The target is a TusA family sulfurtransferase from Streptomyces.

Target sequence: MCAASPAASSDATAPDDSVRAVVDAGGEPWSRILVLLERRRCELPLGSVLELHSANPQVRSSVREWCRLTGSTLLAEEETGDVSAYRIKLPPPPVHGTPTPFPVPKPESP

Starting minibinder: QSEEDRMIDAYLRYLKEQIKGMKGEAAGYSRAEVEEMIAITERASSSELKRFFFRNQPEVFDEVLRALAAAA

Co-folded model of the target and the binder:
Amino acid sequence: MCAASPAASSDATAPDDSVRAVVDAGGEPWSRILVLLERRRCELPLGSVLELHSANPQVRSSVREWCRLTGSTLLAEEETGDVSAYRIKLPPPPVHGTPTPFPVPKPESP
Amino acid sequence: QSEEDRMIDAYLRYLKEQIKGMKGEAAGYSRAEVEEMIAITERASSSELKRFFFRNQPEVFDEVLRALAAAA
Repeated sequence: MCAASPAASSDATAPDDSVRAVVDAGGEPWSRILVLLERRRCELPLGSVLELHSANPQVRSSVREWCRLTGSTLLAEEETGDVSAYRIKLPPPPVHGTPTPFPVPKPESP
Repeated sequence: QSEEDRMIDAYLRYLKEQIKGMKGEAAGYSRAEVEEMIAITERASSSELKRFFFRNQPEVFDEVLRALAAAA
């Protein structure tokens, strides 16, 4: 359910790298954090920045992999006491003509 | 890849059927929460992302199913 909310814009213009949303997950496991992140990905414009706050150190690798798989960029990772803050830029719109990361676009027959 | 997609789709189909009559919570998750987790997995834009979503939620799905079976 990715519904665009008409109340999403509070300012006329915001800087591109400003945090648009903060997800305070406390010590939640990754399965719950994933839902929260996917909600924000559906709610926010492409290229928006969100910040995930988590006191669960076991989710770090999952956050990094989620970023890789969704095309998001992990801009910063900061620790304050037991809480890690992950600043994540959501994927930009597709860019035509961008070189692929691999030289063979069609696979050999499997 | 296509085999894994079929396995995931079949599991999610089964899970959807099992939660249809769900009242309250199972394993600390409401029906709406489990439905949202299923939808996230189904809408994944690639097989790799779908597998990642599924692999990061199997404990939740399995625990929900176990709780429903025990309550029946």

Every structure and binding effect described here is computed, not measured.

## Variant 1: position 57

Would phenylalanine in place of the binder's Gln57 give a better binder?

Result: Yes, a better one is predicted. Gln57, on the binder's third helix, rests against the target's Leu34. The ring also reaches Ser31 and Val35, probably suiting this largely greasy patch better than an amide does. Nearby, the binder's Phe52 trades target Ser62 for Leu34, and its Asn56 loses a hydrogen bond to Ser62. This becomes the working design.

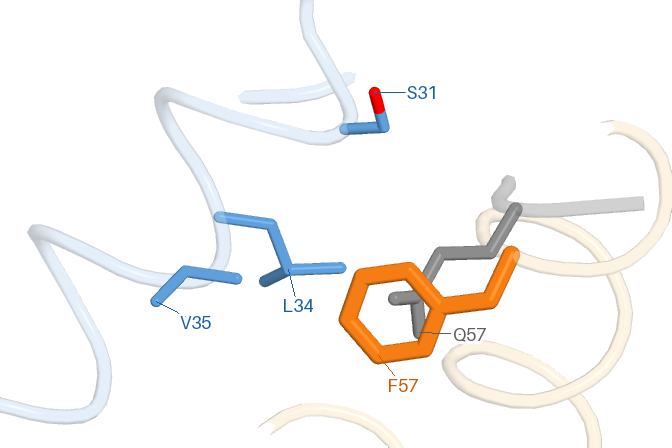
Phenylalanine (orange) in place of Gln57 (gray), with target Ser31, Leu34 and Val35 in blue. The close-ups each come from a single predicted structure, whose polar contacts are dashed; some don't hold up in repeat predictions, and the text doesn't count them.

## Variant 2: position 53

How does lysine in place of the binder's Phe53 rate for binding?

Result: Very harmful, most likely. Phe53, also on the third helix, lies against target Leu34 and Glu38. Lysine could in principle pair with the glutamate, but no reliable binding pose emerges. Losing the ring may cost too much in this setting.

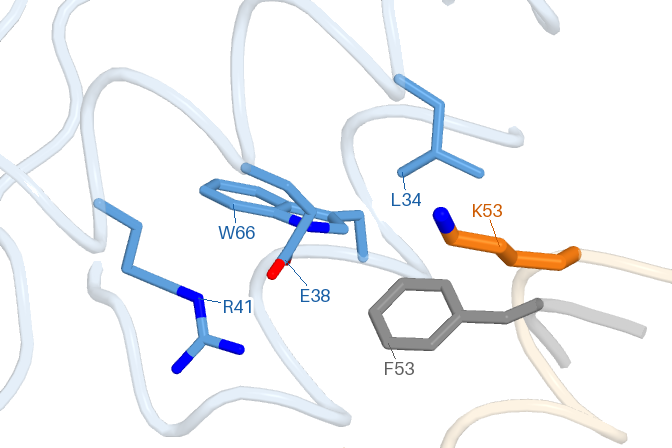
Lysine at 53, overlaid on the earlier pose, near target Leu34 and Glu38.

## Variant 3: positions 32, 43 and 53

Where does a binder with glutamate in place of Ala32, asparagine in place of Arg43 and lysine in place of Phe53 rank against the working design?

Result: Far below it in predicted binding. On the binder's second helix, Ala32 has no lasting contact with the target, while Arg43 leans on target Cys42. The variant cannot be placed with confidence, so the additions do not rescue the lysine.

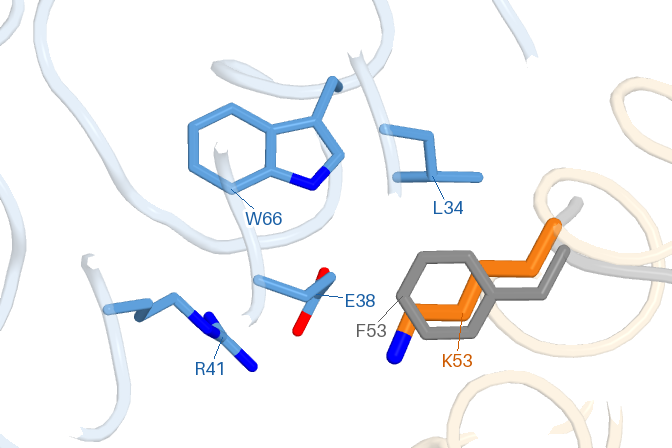
Lysine at 53 with target Leu34, Glu38, Arg41 and Trp66.

## Variant 4: position 43

Is the binder predicted to improve with just asparagine in place of Arg43?

Result: No, it is predicted to be much worse. The shorter, neutral asparagine may miss the target's Cys42, but without a trustworthy pose that remains a guess.

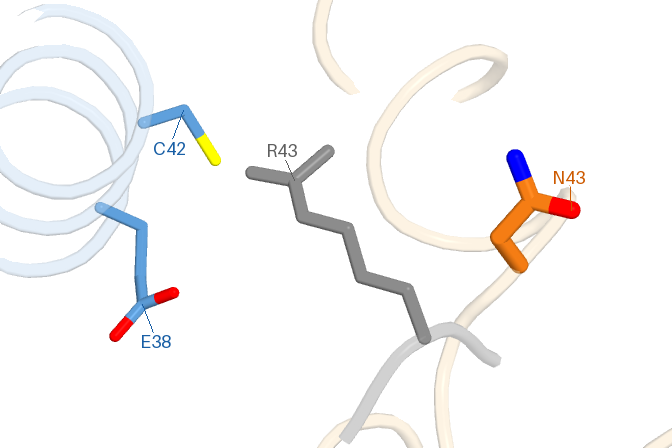
Asparagine at 43, overlaid on the earlier pose, near target Glu38 and Cys42.

## Variant 5: positions 11, 43 and 53

Would lysine in place of Tyr11, asparagine in place of Arg43 and lysine in place of Phe53 make a better binder?

Result: No, a far worse one is expected. Tyr11, on the binder's first helix, has no regular contact to lose. The pose is again uncertain, and the other mutations each fare badly alone, so little can be pinned on position 11.

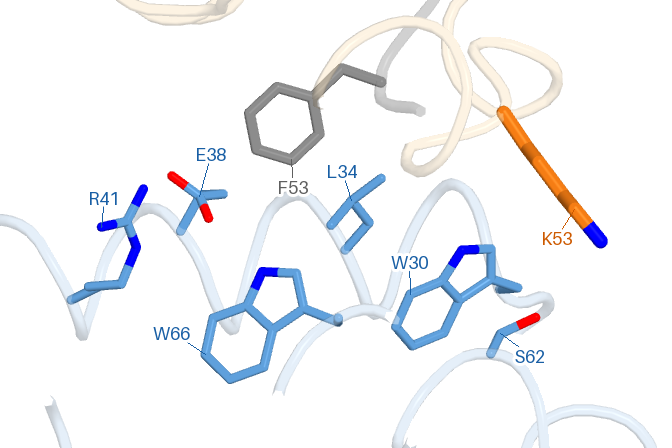
Lysine at 53, overlaid on the earlier pose, with target residues including Leu34, Glu38 and Arg41.

## Variant 6: positions 43, 53 and 58

How do asparagine in place of Arg43, lysine in place of Phe53 and leucine in place of Pro58 rate together?

Result: Highly beneficial to binding, most likely. The binder's Lys53 keeps the contact with target Leu34 and forms a salt bridge with Glu38, despite the like charge of target Arg41 nearby. Asn43 lets go of Cys42, the binder's Phe52 leaves Leu34, and its Asn56 loses a hydrogen bond to target Trp30.

Neither proline nor leucine at 58 steadily touches the target. Proline strains helices, so its replacement may let the third helix seat differently and accommodate the lysine. Leu58 is never tested alone, however, so the credit belongs to the combination. All three mutations enter the working design.

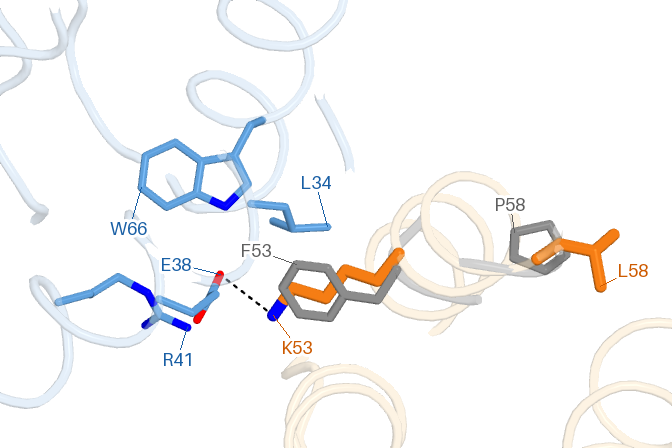
Lysine at 53 and leucine at 58, with target Leu34, Glu38, Arg41 and Trp66.

## Variant 7: positions 55, 56 and 57

How does a binder with histidine in place of Arg55, aspartate in place of Asn56 and tryptophan in place of Phe57 rank against the working design?

Result: Below it in predicted binding. His55 loses arginine's faint contact with target Glu65. Asp56 hydrogen bonds to Trp30 but leaves Leu34, while Trp57 keeps phenylalanine's partners and bonds to the Ser31 backbone. The binder's Ile40 also slips off target Val35. The new hydrogen bonds may not repay the lost packing, though no single mutation can be blamed.

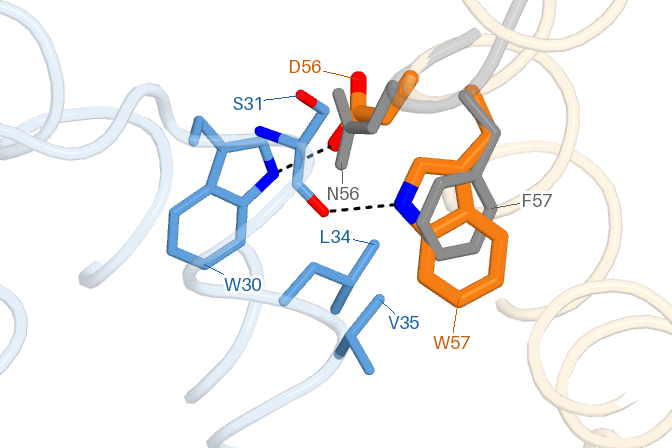
Tryptophan at 57 and aspartate at 56, with target Trp30, Ser31, Leu34 and Val35.

## Variant 8: position 49

Is arginine in place of the binder's Leu49 predicted to bind better?

Result: No, it is predicted to bind far worse. Leu49, on the third helix, nestles against target Leu69 and Thr70. Arginine stays on Leu69 and hydrogen bonds to its backbone, but loses Thr70. A long, charged side chain seems a poor match for this spot.

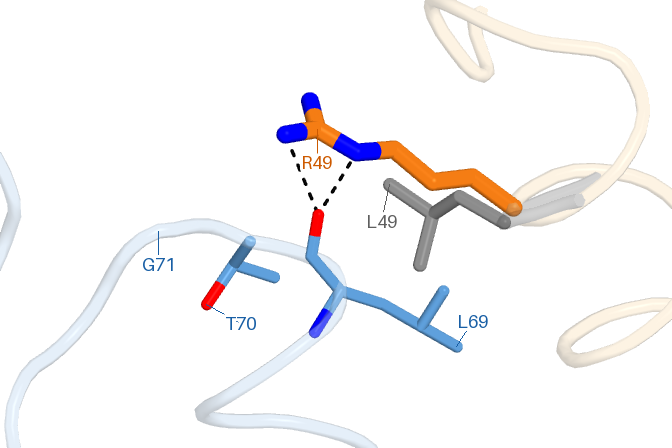
Arginine at 49 with target Leu69, Thr70 and Gly71.

## Variant 9: position 48

Would alanine in place of the binder's Glu48 give a better binder?

Result: No, the prediction is for a roughly equivalent one. Glu48 forms a salt bridge with target Arg68 and lies against Leu69, whereas alanine only grazes Leu69. The bridge apparently adds little, as is common when water competes for the charges. The working design keeps Glu48.

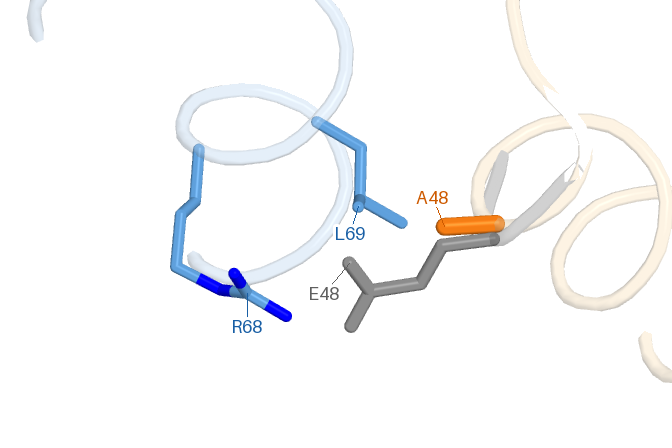
Alanine at 48 with target Arg68 and Leu69.

## Variant 10: positions 36, 40 and 49

How do aspartate in place of Glu36, valine in place of Ile40 and methionine in place of Leu49 rate for binding?

Result: Very harmful, most likely. On the binder's second helix, Asp36 preserves the salt bridge to target Arg39, while the smaller Val40 keeps Glu38 but loses Val35. Met49 retains Leu69 and Thr70. Thinner packing or methionine's flexibility could contribute, but their effects cannot be separated.

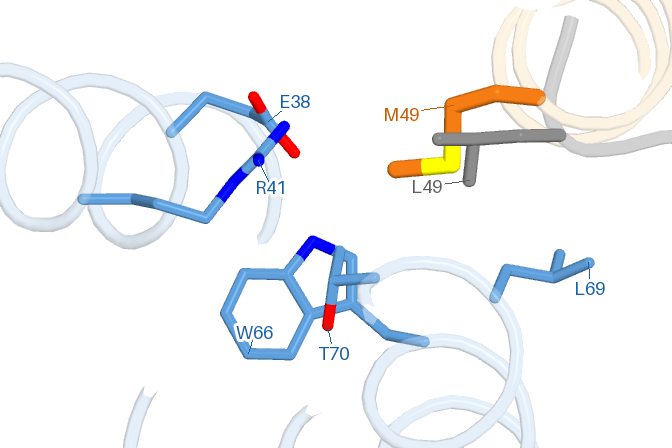
Methionine at 49 with target residues including Trp66, Leu69 and Thr70.

## Variant 11: position 49

Where does tyrosine in place of the binder's Leu49 rank against the working design?

Result: Far below it in predicted binding. Tyrosine keeps target Leu69 and Thr70 and adds hydrogen bonds to Glu38, Arg41 and Trp66, so the contacts do not explain the drop. Perhaps leucine's compact shape matters more than extra polar bonds.

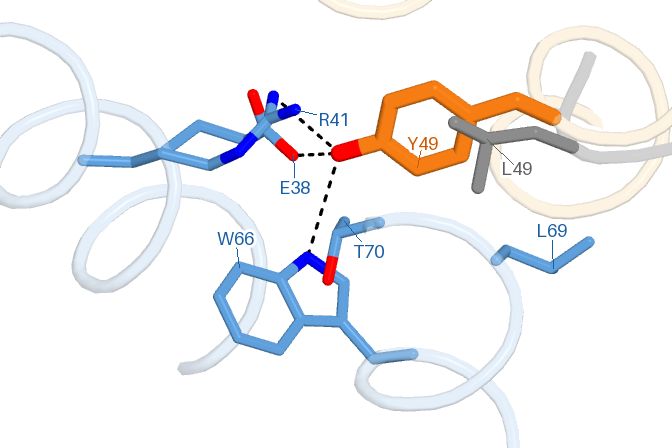
Tyrosine at 49 with target Glu38, Arg41, Trp66, Leu69 and Thr70.

## Variant 12: positions 48, 53 and 60

Is the binder predicted to improve with isoleucine in place of Glu48, arginine in place of Lys53 and tyrosine in place of Val60?

Result: No, it is predicted to be much worse, with no dependable pose. Isoleucine cannot bridge to target Arg68, though alanine suggests that loss is tolerable. Arginine brings a bulkier positive group near target Arg41, and tyrosine adds a ring where valine just brushes Ser31. Crowding is possible, but the cause is unresolved.

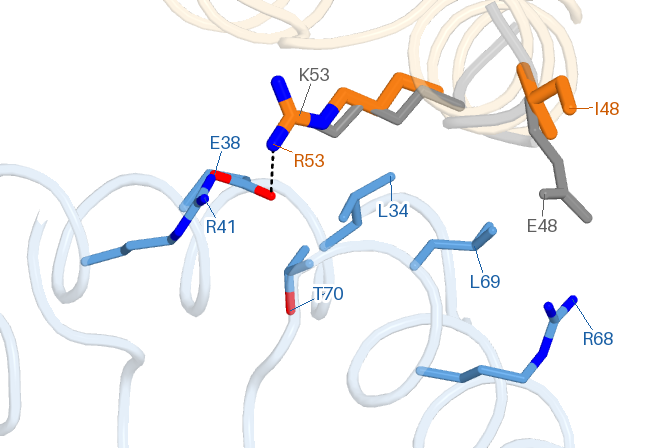
Arginine at 53 and isoleucine at 48, with target residues including Glu38, Arg41, Arg68 and Leu69.

## Variant 13: position 57

Would tyrosine in place of the binder's Phe57 make a better binder?

Result: No, a far worse one is expected. The ring still covers target Ser31, Leu34 and Val35, and gains a hydrogen bond to the Val35 backbone. These contacts offer no explanation, though partly burying a hydroxyl may cost more than its bond returns.

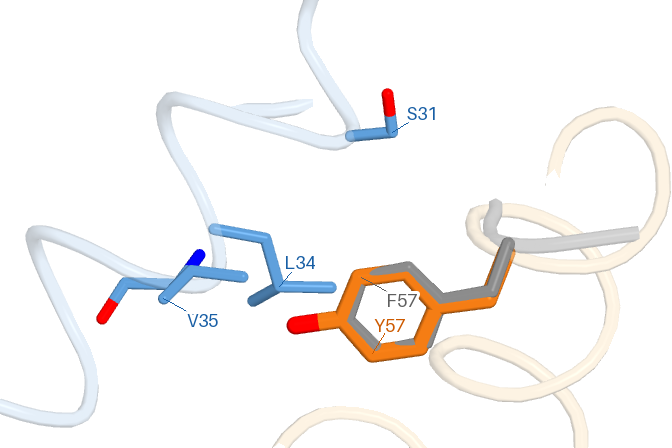
Tyrosine at 57 with target Ser31, Leu34 and Val35.

## Variant 14: position 52

How does methionine in place of the binder's Phe52 rate for binding?

Result: Harmful, most likely. From the third helix, Phe52 spans target Trp30, Ser62, Glu65, Trp66 and Leu69. Methionine loses Trp30 and Ser62, suggesting that this site rewards a broad ring over a slender chain.

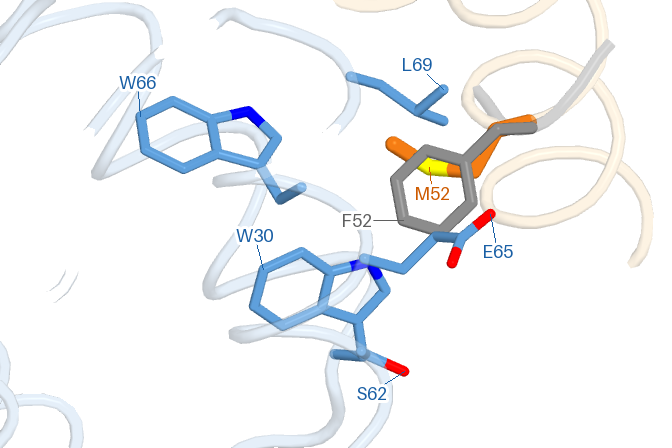
Methionine at 52 with target Trp30, Ser62, Glu65, Trp66 and Leu69.

## Variant 15: positions 48, 52 and 53

How does a binder with aspartate in place of Glu48, isoleucine in place of Phe52 and arginine in place of Lys53 rank against the working design?

Result: Far below it in predicted binding, and its placement is unreliable. Aspartate shortens the reach toward target Arg68, isoleucine removes the ring beside Trp30 and Trp66, and arginine alters Glu38's partner. The lost ring is a plausible cause, but nothing isolates it here.

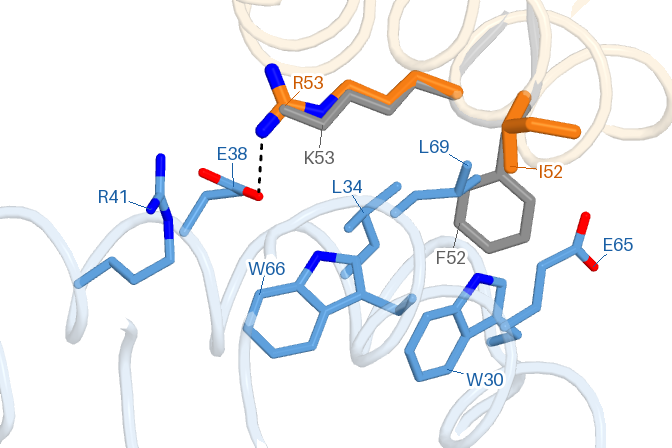
Isoleucine at 52 and arginine at 53, with target residues including Trp30, Glu38, Arg41 and Trp66.

## Variant 16: positions 36, 52 and 60

Are arginine in place of Glu36, tryptophan in place of Phe52 and glycine in place of Val60 predicted to improve the binder?

Result: No, it is predicted to be worse. Arg36 gives up the salt bridge to target Arg39 and rests on Val35. Trp52 keeps phenylalanine's partners, while Gly60 loses the light touch on Ser31. The binder's Gly28 gains a backbone hydrogen bond to target Arg32, but its Met37 leaves Val35 and its Lys53 leaves Leu34. Reversed charge, extra bulk or a looser helix could each contribute.

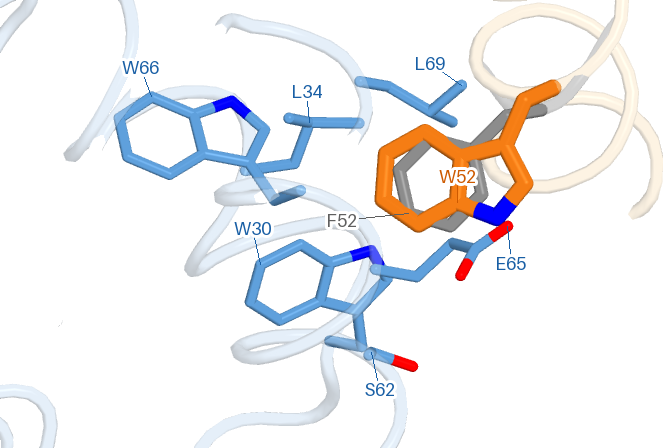
Tryptophan at 52 with target residues including Trp30, Ser62, Trp66 and Leu69.

## Variant 17: positions 36, 48 and 57

Would glutamine in place of Glu36, aspartate in place of Glu48 and lysine in place of Phe57 give a better binder?

Result: No, a much worse one is predicted, without a convincing pose. Glutamine removes the charge facing target Arg39, aspartate shortens the partner of Arg68, and lysine brings charge to Leu34 and Val35. That last mismatch is a reasonable suspect, though untested alone.

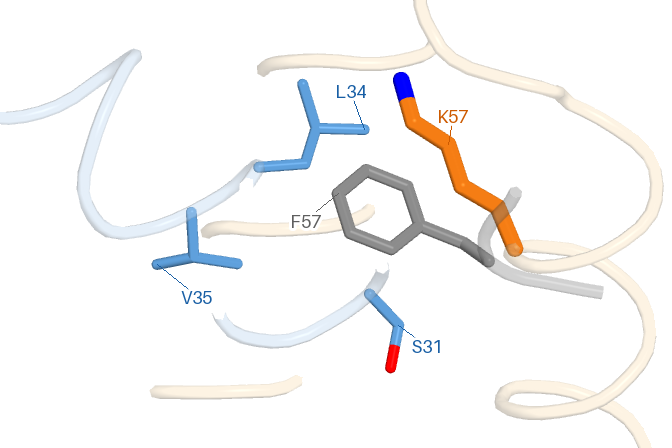
Lysine at 57, overlaid on the earlier pose, near target Ser31, Leu34 and Val35.

## What this target wants

The best design is variant 6, which carries Asn43, Lys53, Phe57 and Leu58. It has a confidently modelled interface and is predicted to bind far better than the starting design.

Final sequence: QSEEDRMIDAYLRYLKEQIKGMKGEAAGYSRAEVEEMIAITENASSSELKRFKFRNFLEVFDEVLRALAAAA

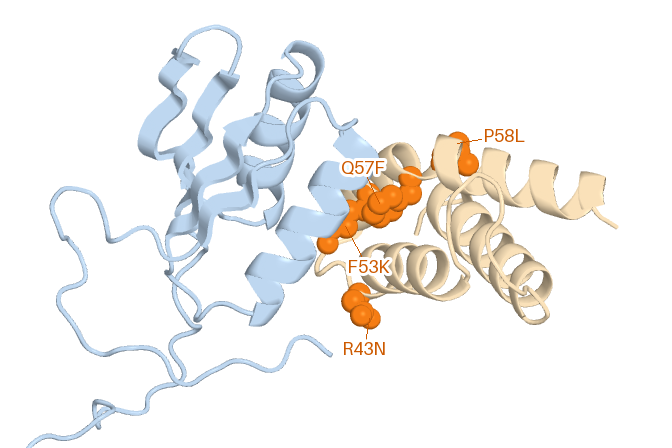
The final complex, target in pale blue and binder in pale orange, with side chains changed from the start as orange spheres.

The predictions favor well-fitted hydrophobic side chains on the binder's third helix: leucine at 49 against target Leu69 and Thr70, phenylalanine at 52 beside Trp30 and Trp66, and phenylalanine at 57 over Ser31, Leu34 and Val35. The binder's Asn56 adds packing on Trp30 and Leu34, and its Met37 and Ile40 cover Val35 from the second helix.

Among the charges, lysine at 53 pairs with target Glu38, but is favored only in the company of Asn43 and Leu58. The binder's Glu36 pairs with Arg39, though its value is never isolated, and the bridge from Glu48 to Arg68 appears dispensable.

The predictions argue against arginine or tyrosine at 49, tyrosine at 57 and giving up the ring at 52. At 49 and 57 especially, they favor a snug nonpolar fit over extra hydrogen bonds.